# Nanobody design against exodeoxyribonuclease V subunit alpha

The target was exodeoxyribonuclease V subunit alpha from Pasteurellaceae, possibly a single domain of it.

Target sequence: MKGYRADCVAQVLQSAVENYADFLHYIQSLSAQNAQLEDNILAEVFAKFNSVRFLTALRTGEFGVEQLNQSIAEKLRQKGLLQFKHSRDWYLGQPVMVNRNDNNVGLFNGDIGIYLGNRRVWFETGDGYKSVSISRVPSHETAFVMTVHKSQGSEFPHTFLVLPTENSPILSKELIYTALTRAKKQLTVFTAENIWKSAVRNPIKRQSGLGNLLSINNRA

Starting nanobody (both chains numbered sequentially): EVQLQASGGGLVQAGGSLRLSCAASGSISSNYIMAWYRQSPGKERELVAKSLGGLTPIADSVKGRFTISNDAAKNTVDLQMNSLKPEDTAVYYCNARNVFGPRRSSGDADVWGQGTQVTVSS

Predicted complex (target, then binder):
Amino acid sequence: MKGYRADCVAQVLQSAVENYADFLHYIQSLSAQNAQLEDNILAEVFAKFNSVRFLTALRTGEFGVEQLNQSIAEKLRQKGLLQFKHSRDWYLGQPVMVNRNDNNVGLFNGDIGIYLGNRRVWFETGDGYKSVSISRVPSHETAFVMTVHKSQGSEFPHTFLVLPTENSPILSKELIYTALTRAKKQLTVFTAENIWKSAVRNPIKRQSGLGNLLSINNRA
Amino acid sequence: EVQLQASGGGLVQAGGSLRLSCAASGSISSNYIMAWYRQSPGKERELVAKSLGGLTPIADSVKGRFTISNDAAKNTVDLQMNSLKPEDTAVYYCNARNVFGPRRSSGDADVWGQGTQVTVSS
């Protein structure tokens, strides 16, 4: 029997520690050396951060993006990889995802930034990198974990998919397909066995609008 | 322990078809990502197609021309290649990787089949 156990949150947290350690140690060394954040350094920072991605299906609950980001940040702090008094503060190494477009700063919904100290958040752009003052970053959230939907269009060497322990309509073969396409090299899944078996047994649905309308109208 | 044996390569004219087969010596369950990769001379190995359960994402460069299928009864993963082009010339490898892996990352080695050469002449 492989897969998810009753203590799966602990396993997700441990995996996050193992997989973000190299990234966070690198950032700590840059800060200790007062390194200049030139393009080659920023490229390495983002390459290390983007080497893994944690995805979840839910926004709320024990396995939701909000609780998981909070729990991961706290676990990383306990391990000495992050330092903050309150998780709502900006802290060195904090990854964030912008929640809405802001043309004034040139940031768009889904853009990923990393706080690298000196009140600057650095963002990867199509042309390179730019920094934005913490006072000018628009609505955002911590981004150690994101929803599968928000990862669309991106690929990562190692993708981790966190599924809840209770069955849900949001758990579909399409969700798993999306996570599978995000994994350039490896997909690792945290799930309960019954949840996984149910999700992978159902075929990929390419639903027409008619199918959705029929479901709404209670057609058997 | 899963072992993989790839076969079906050969020489084919542009526009032709080939079917590659990857036979597994152990059970291929829905817990394994099965994949086909290819490597052209002087280039890095690139993903062609994956299969996990019934999910079969295909690389954009071959979408519409290649399909991947699993046969659980025969314990094989096949790559059907149609409308072949000279740029499809490569050594093709099959691969298996467990989605649950060890709870720690080390020791989760890929299983690779030996390569099979596909040559598409113009």
């Amino acid at each position: 029997m492989k897969g998810y156990r009753a203590d799966c949150v602990a396993q997700v947290l441990q995996s996050a520690v193992e997989n973000y350690a190299d990234f966070l140690h690198y950032i700590q060394s840059l800060s200790a050396q007062n390194a200049q954040l030139e393009d080659n350094i920023l490229a390495e920072v983002f390459a290390k951060f983007n080497s893994v991605r944690f995805l979840t299906a839910l926004r709320t609950g024990e396995f939701g993006v909000e609780q998981l980001n909070q729990s991961i940040a706290e676990k990383l702090r306990q391990k000495g990889l992050l330092q903050f008094k309150h998780s709502r503060d900006w802290y060195l190494g904090q990854p964030v995802m912008v929640n809405r477009n802001d043309n004034n700063v040139g940031l768009f919904n889904g853009d990923i930034g990393i706080y690298l100290g000196n009140r600057r958040v650095w963002f990867e752009t199509g042309d390179g990198y730019k920094s934005v003052s913490i006072s000018r970053v628009p609505s955002h959230e911590t981004a150690f974990v994101m929803t599968v939907h928000k990862s669309q269009g991106s690929e990562f060497p190692h993708t981790f998919l966190v599924l809840p322990t209770e069955n849900s309509p949001i758990l579909s073969k399409e969700l798993i397909y999306t996570a599978l396409t995000r994994a350039k090299k490896q997909l690792t899944v945290f799930t309960a066995e019954n949840i996984w078996k149910s999700a992978v047994r159902n075929p990929i649905k390419r639903q027409s609008g008619l199918g959705n309308l029929l479901s709404i109208n209670n057609r058997a | 322990e899963v072992q993989l044996q790839a076969s079906g390569g050969g020489l084919v004219q542009a526009g032709g078809s080939l079917r590659l087969s990857c036979a597994a010596s152990g059970s291929i369950s829905s817990n394994y990502i099965m994949a086909w990769y290819r490597q052209s001379p002087g280039k890095e190995r690139e993903l062609v197609a994956k299969s996990l359960g019934g999910l079969t994402p295909i690389a954009d460069s071959v979408k519409g021309r290649f399909t991947i299928s699993n046969d659980a009864a025969k314990n094989t993963v096949d790559l059907q290649m149609n409308s072949l082009k000279p740029e499809d010339t490569a050594v093709y490898y099959c691969n298996a990787r467990n989605v649950f892996g060890p709870r720690r990352s080390s020791g989760d080695a890929d299983v690779w089949g030996q390569g099979t050469q596909v040559t598409v002449s113009s």

All structures and binding effects described here were computed, not measured.

## Trial 1

G54P and L55F in CDR2 were combined with R103K in CDR3. G54 had no stable target contact, L55 lay against the target's helical K173, I176 and Y177, and R103 hydrogen-bonded to target Q11. Judged against the starting design, the set conferred diminished predicted binding and was dropped. The variant could not be placed reliably on the target, so the cause remained unclear.

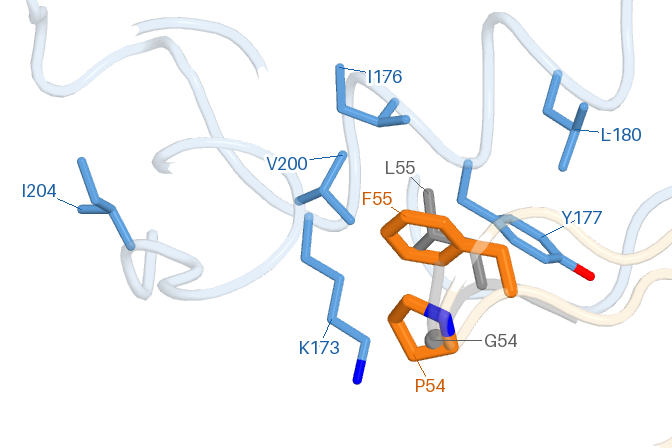
L55F and G54P near target K173, I176 and Y177, with old side chains gray, new ones orange and target residues blue. Only one of the repeated predictions is pictured each time, with dashes for its possible hydrogen bonds; the description keeps to bonds found in a majority of the models.

## Trial 2

I33M changed a CDR1 residue resting on target L180 and L187. Binding was expected to increase greatly, and the variant became the incumbent. M33 only grazed target L180, K185 and L187. Elsewhere, binder S30 gained a hydrogen bond to target W196 and G101 paired its backbone with target V189, although F100 left V189. Flexible methionine may have let the loops settle better than branched isoleucine did.

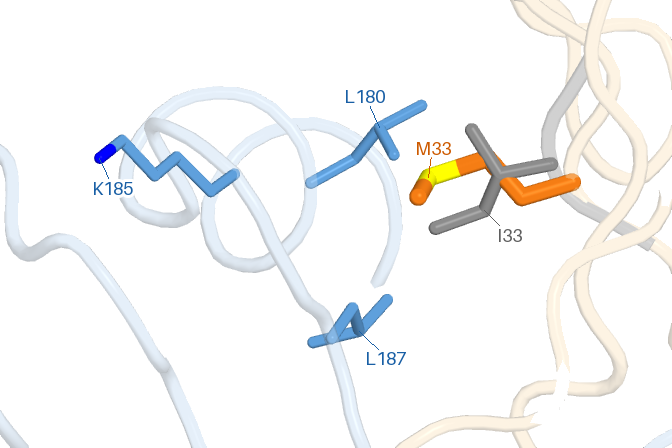
I33M beside target L180, K185 and L187.

## Trial 3

P102S replaced a CDR3 proline that brushed target Q11 and F190. With it applied, predicted binding was maintained, and the incumbent stayed. S102 grazed only Q11, suggesting that the proline ring had contributed little.

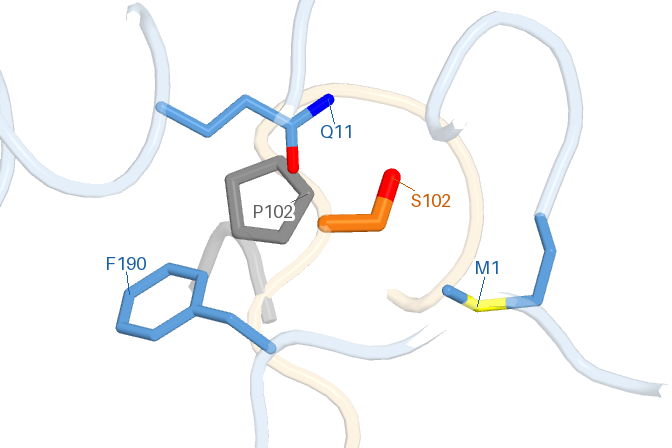
P102S near target Q11 and F190.

## Trial 4

S30L, L55F, P57W and G101S spanned all three CDRs. S30 hydrogen-bonded to target W196, L55 met target K173, I176 and Y177, P57 covered target Y177, L180 and T181, and G101 paired with target V189. The modeled complex suggested much looser binding than the incumbent's, and the set was discarded.

L30 lost the side-chain bond to W196 but reached target V200, while S101 added target Q11 and F190. F55 traded K173 for target P203 and I204, and W57 only skimmed L180 and T181. The large rings may have fitted this helix poorly, though neither was tested alone.

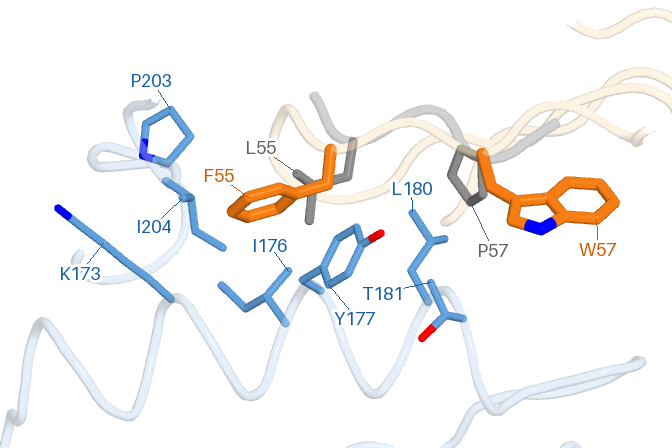
L55F and P57W near target I176, Y177, L180 and T181.

## Trial 5

R97Q changed a CDR3 arginine leaning on target Q186. Judged against the incumbent, it conferred improved predicted binding and was carried forward. Q97 still touched Q186 and hydrogen-bonded to the backbone of target K185 and L187, while binder M33 settled against L187. A neutral amide, able to both donate and accept hydrogen bonds, probably suited this exposed backbone better than arginine.

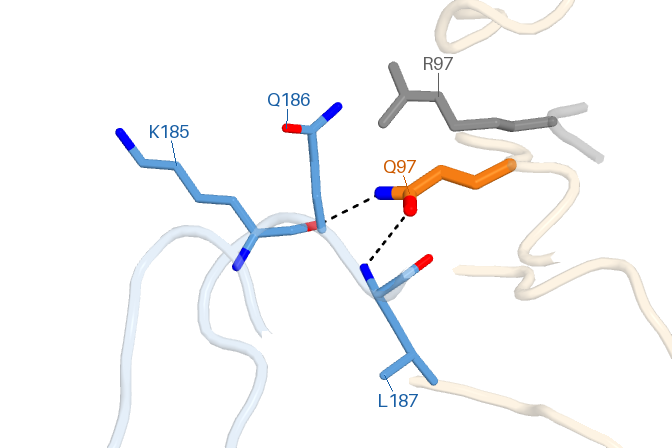
R97Q beside target K185, Q186 and L187.

## Trial 6

S30D, G53A and P102Q were made together. S30 bonded to target W196 through backbone and side chain, G53 in CDR2 grazed target K173 and V200, and P102 now rested on target Q11. Binding was expected to increase, and this variant became the incumbent.

D30 kept only the backbone bond. A53 pressed against V200, and Q102 reached target F190 and T191 as well as Q11, hydrogen-bonding to the T191 backbone. Either the added methyl or the longer polar side chain could have helped.

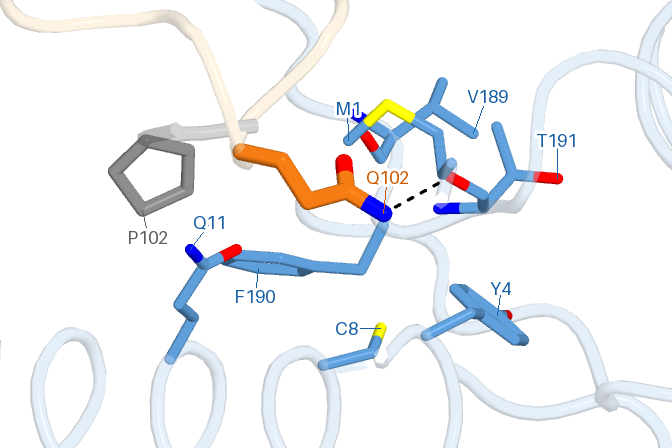
P102Q among target Q11, F190 and T191.

## Trial 7

This trial combined L55I, G101A, R104P and D108G. L55 lay on target K173, I176 and Y177. In CDR3, G101 paired with target V189, R104 hydrogen-bonded to target T188, and D108 had no lasting contact. With these applied, predicted binding was maintained, so the incumbent stayed.

I55 added target L180 and A101 added target F190. However, P104 lost the T188 bond, G108 touched nothing steadily, and binder P57 left target Y177. Gains and losses may have cancelled.

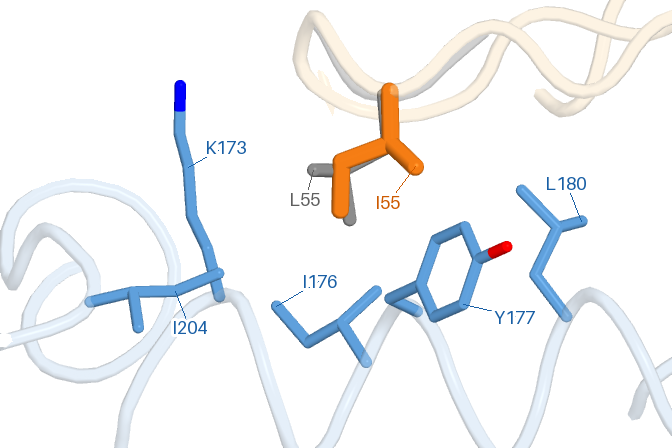
L55I against target K173, I176, Y177 and L180.

## Trial 8

S105N altered a CDR3 residue with no persistent target contact. The model suggested no change in binding, and the substitution was not kept. N105 also found no partner, which likely explained the result.

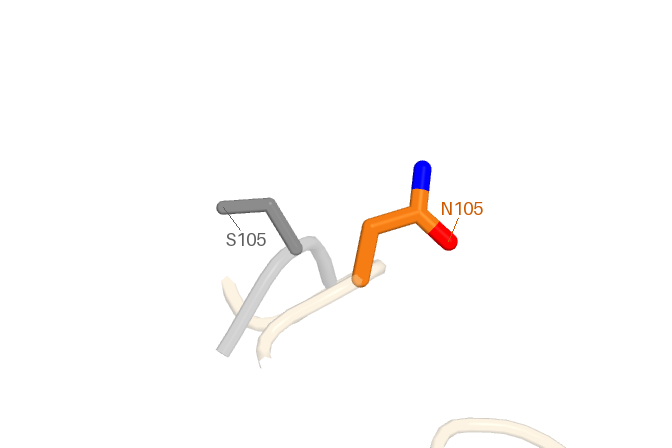
S105N, with no target residue close enough to be drawn.

## Trial 9

P57R was combined with F100L, G101A and R103Y. P57 covered target Y177, L180 and T181, F100 touched target T191 and W196, G101 paired with target V189, and R103 now formed a salt bridge with target E193. Judged against the incumbent, the set conferred improved predicted binding and was adopted.

R57 formed a salt bridge with target E155 while retaining T181. L100 nestled against V189 and W196, A101 kept the backbone pairing and added target F190, and Y103 lay against E193 with a hydrogen bond. Binder N31 bonded to W196 as D30 moved from W196 to target V200. The new charge pair and closer hydrophobic fit were plausible contributors, but their effects could not be separated.

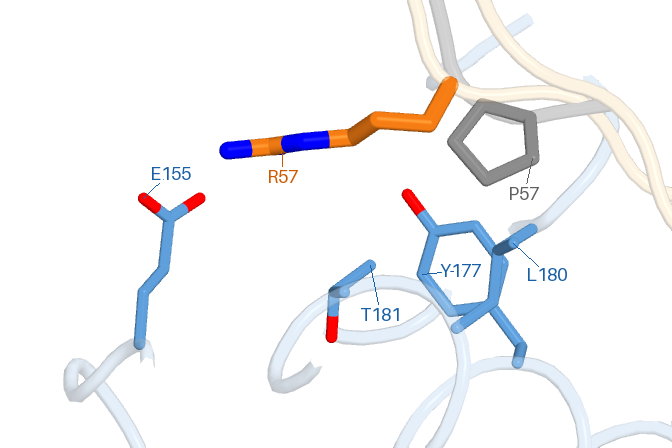
P57R near target E155 and T181.

## Trial 10

A109Y enlarged a CDR3 residue lacking any steady target contact. Binding was expected to stay level, and the incumbent was retained. Binder D30 regained its backbone bond to target W196, but Y109 engaged nothing, so its ring apparently added no useful surface.

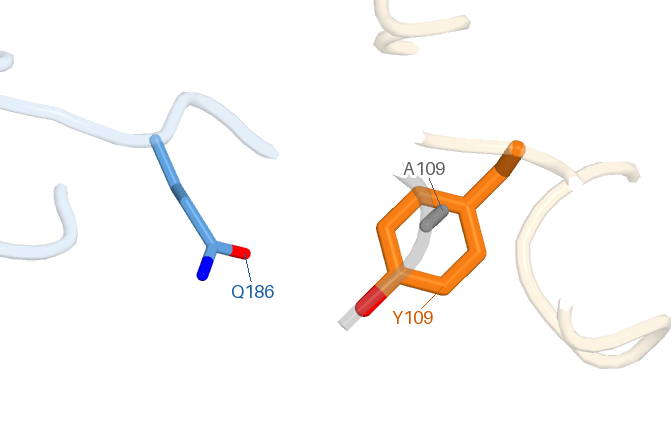
A109Y near target Q186, with the old binder overlaid on the new pose.

## Trial 11

Y103H replaced the tyrosine that lay against and hydrogen-bonded to target E193. With it applied, predicted binding was maintained, and the incumbent stayed. H103 only brushed E193, suggesting that this bond was dispensable.

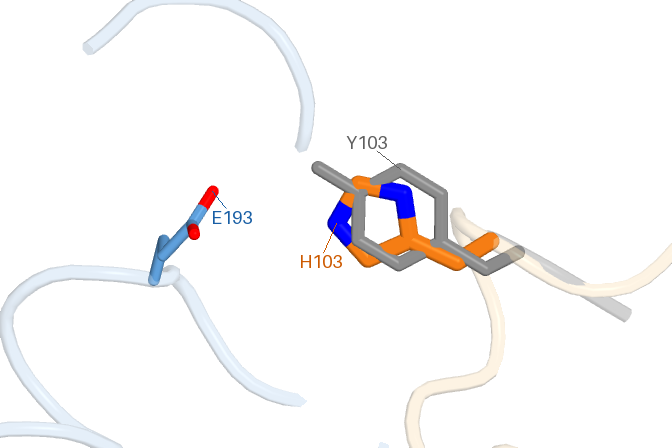
Y103H beside target E193.

## Trial 12

R57D, Q97N, Y103L and D108G were applied together. R57 was salt-bridged to target E155, Q97 bonded to the backbone of target K185 and L187, Y103 to target E193, and D108 now to target Q186. The modeled complex suggested looser binding, and the set was dropped.

D57 kept only target T181, N97 merely grazed L187, and L103 and G108 had no stable contacts. Binder R104 also lost a bond to Q186. Aspartate would tend to repel E155, and asparagine was probably too short to reach the backbone, although neither was isolated.

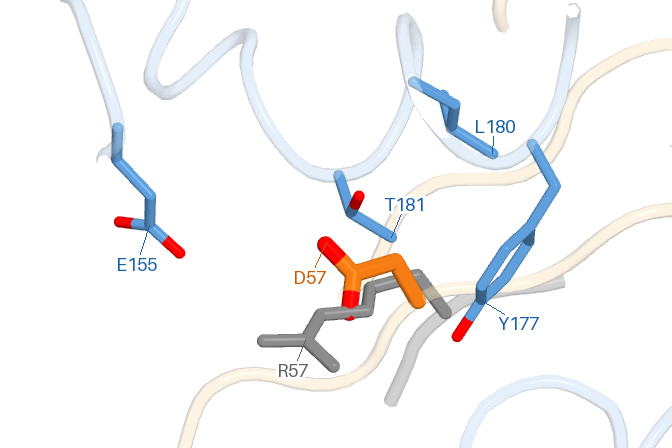
R57D near target E155 and T181.

## Trial 13

This trial introduced M33Y, A53Y, L55Y and D110L. M33 touched target L180, Q186 and L187. A53 met target V200 and bonded through its backbone to target K173, L55 lay on target K173, I176 and Y177, and D110 in CDR3 had no steady partner. Judged against the incumbent, the set conferred sharply diminished predicted binding and was discarded.

Y33 kept only L180, Y53 moved its backbone bond to Y177, and Y55 shifted to Y177, L180 and T181 on the target. L110 stayed unengaged. Binder K50 lost its hold on L180, and N31 switched from target W196 to E193. The combined bulk of the tyrosines probably displaced CDR1 and CDR2.

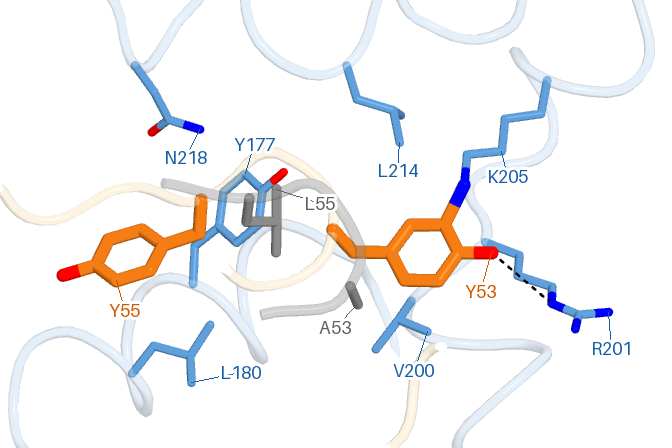
L55Y and A53Y near target Y177, L180, V200 and R201.

## Trial 14

T56Y changed a CDR2 residue that skimmed target Y177 and L180. Binding was expected to stay level, and the substitution was not kept. Y56 brushed the same residues and target N217, apparently too lightly to matter.

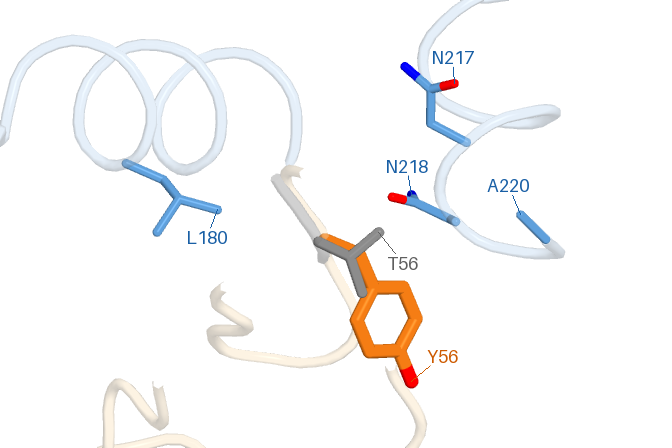
T56Y near target L180 and N217.

## Trial 15

K50F in CDR2 was combined with V99T and R104H in CDR3. K50 lay against target L180 and bonded to the backbone of target L180 and A183. V99 paired with target V189 and fitted among target L187, V189 and W196, while R104 bonded to target Q186, T188 and the L187 backbone. With these applied, predicted binding was greatly reduced, and the incumbent stayed.

F50 kept only nonpolar contact with L180, T99 only its backbone pairing, and H104 only a touch on T188. Binder M33 also lost L180 and L187. Removing long hydrogen-bond donors and placing a hydroxyl in a hydrophobic site could each have been costly.

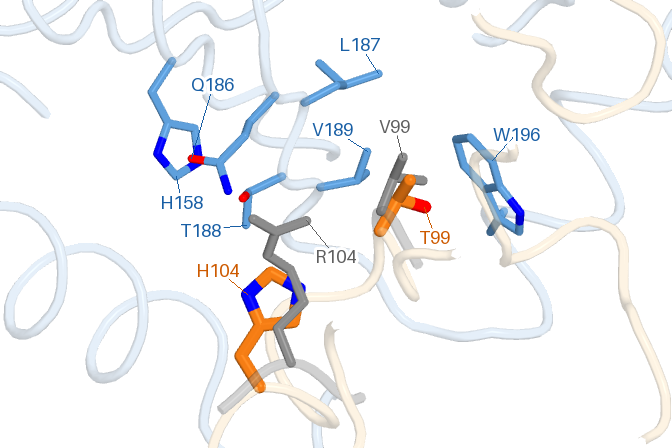
V99T and R104H near target Q186, L187, T188, V189 and W196.

## Final design

The best design, from trial 9, carried S30D, I33M, G53A, P57R, R97Q, F100L, G101A, P102Q and R103Y. Its interface was modeled confidently, and it was predicted to bind far better than the starting nanobody.

Final sequence: EVQLQASGGGLVQAGGSLRLSCAASGSISDNYMMAWYRQSPGKERELVAKSLAGLTRIADSVKGRFTISNDAAKNTVDLQMNSLKPEDTAVYYCNAQNVLAQYRSSGDADVWGQGTQVTVSS

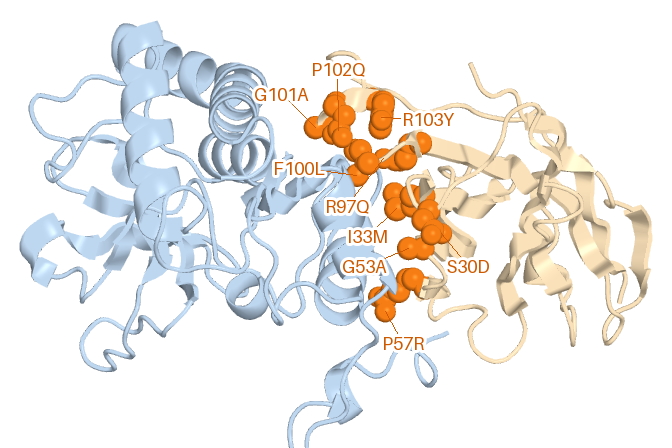
The final complex, with the target pale blue, the binder pale orange and side chains differing from the start as orange spheres.

## What the predictions favored

The predictions favored a binder that paired its CDR3 backbone with target V189 and covered the hydrophobic surface around target I176, L180, L187, W196 and V200. The clearest preferences, each from a single substitution, were flexible methionine at binder position 33 and glutamine at 97, which reached the target backbone.

Evidence from combined substitutions supported aliphatic side chains at binder positions 55, 99 and 100, and alanine at 53 and 101. It also supported long donors at 50 and 104 for the target's A183 loop and Q186–T188 strand, and arginine at 57 opposite target E155. Single changes at binder positions 56, 102, 103, 105 and 109 made little predicted difference.

The features to avoid, all seen only in combinations, were aromatic bulk at binder positions 33, 50, 53, 55 and 57, an acid facing target E155, a shorter amide at binder 97 and a polar side chain at binder 99.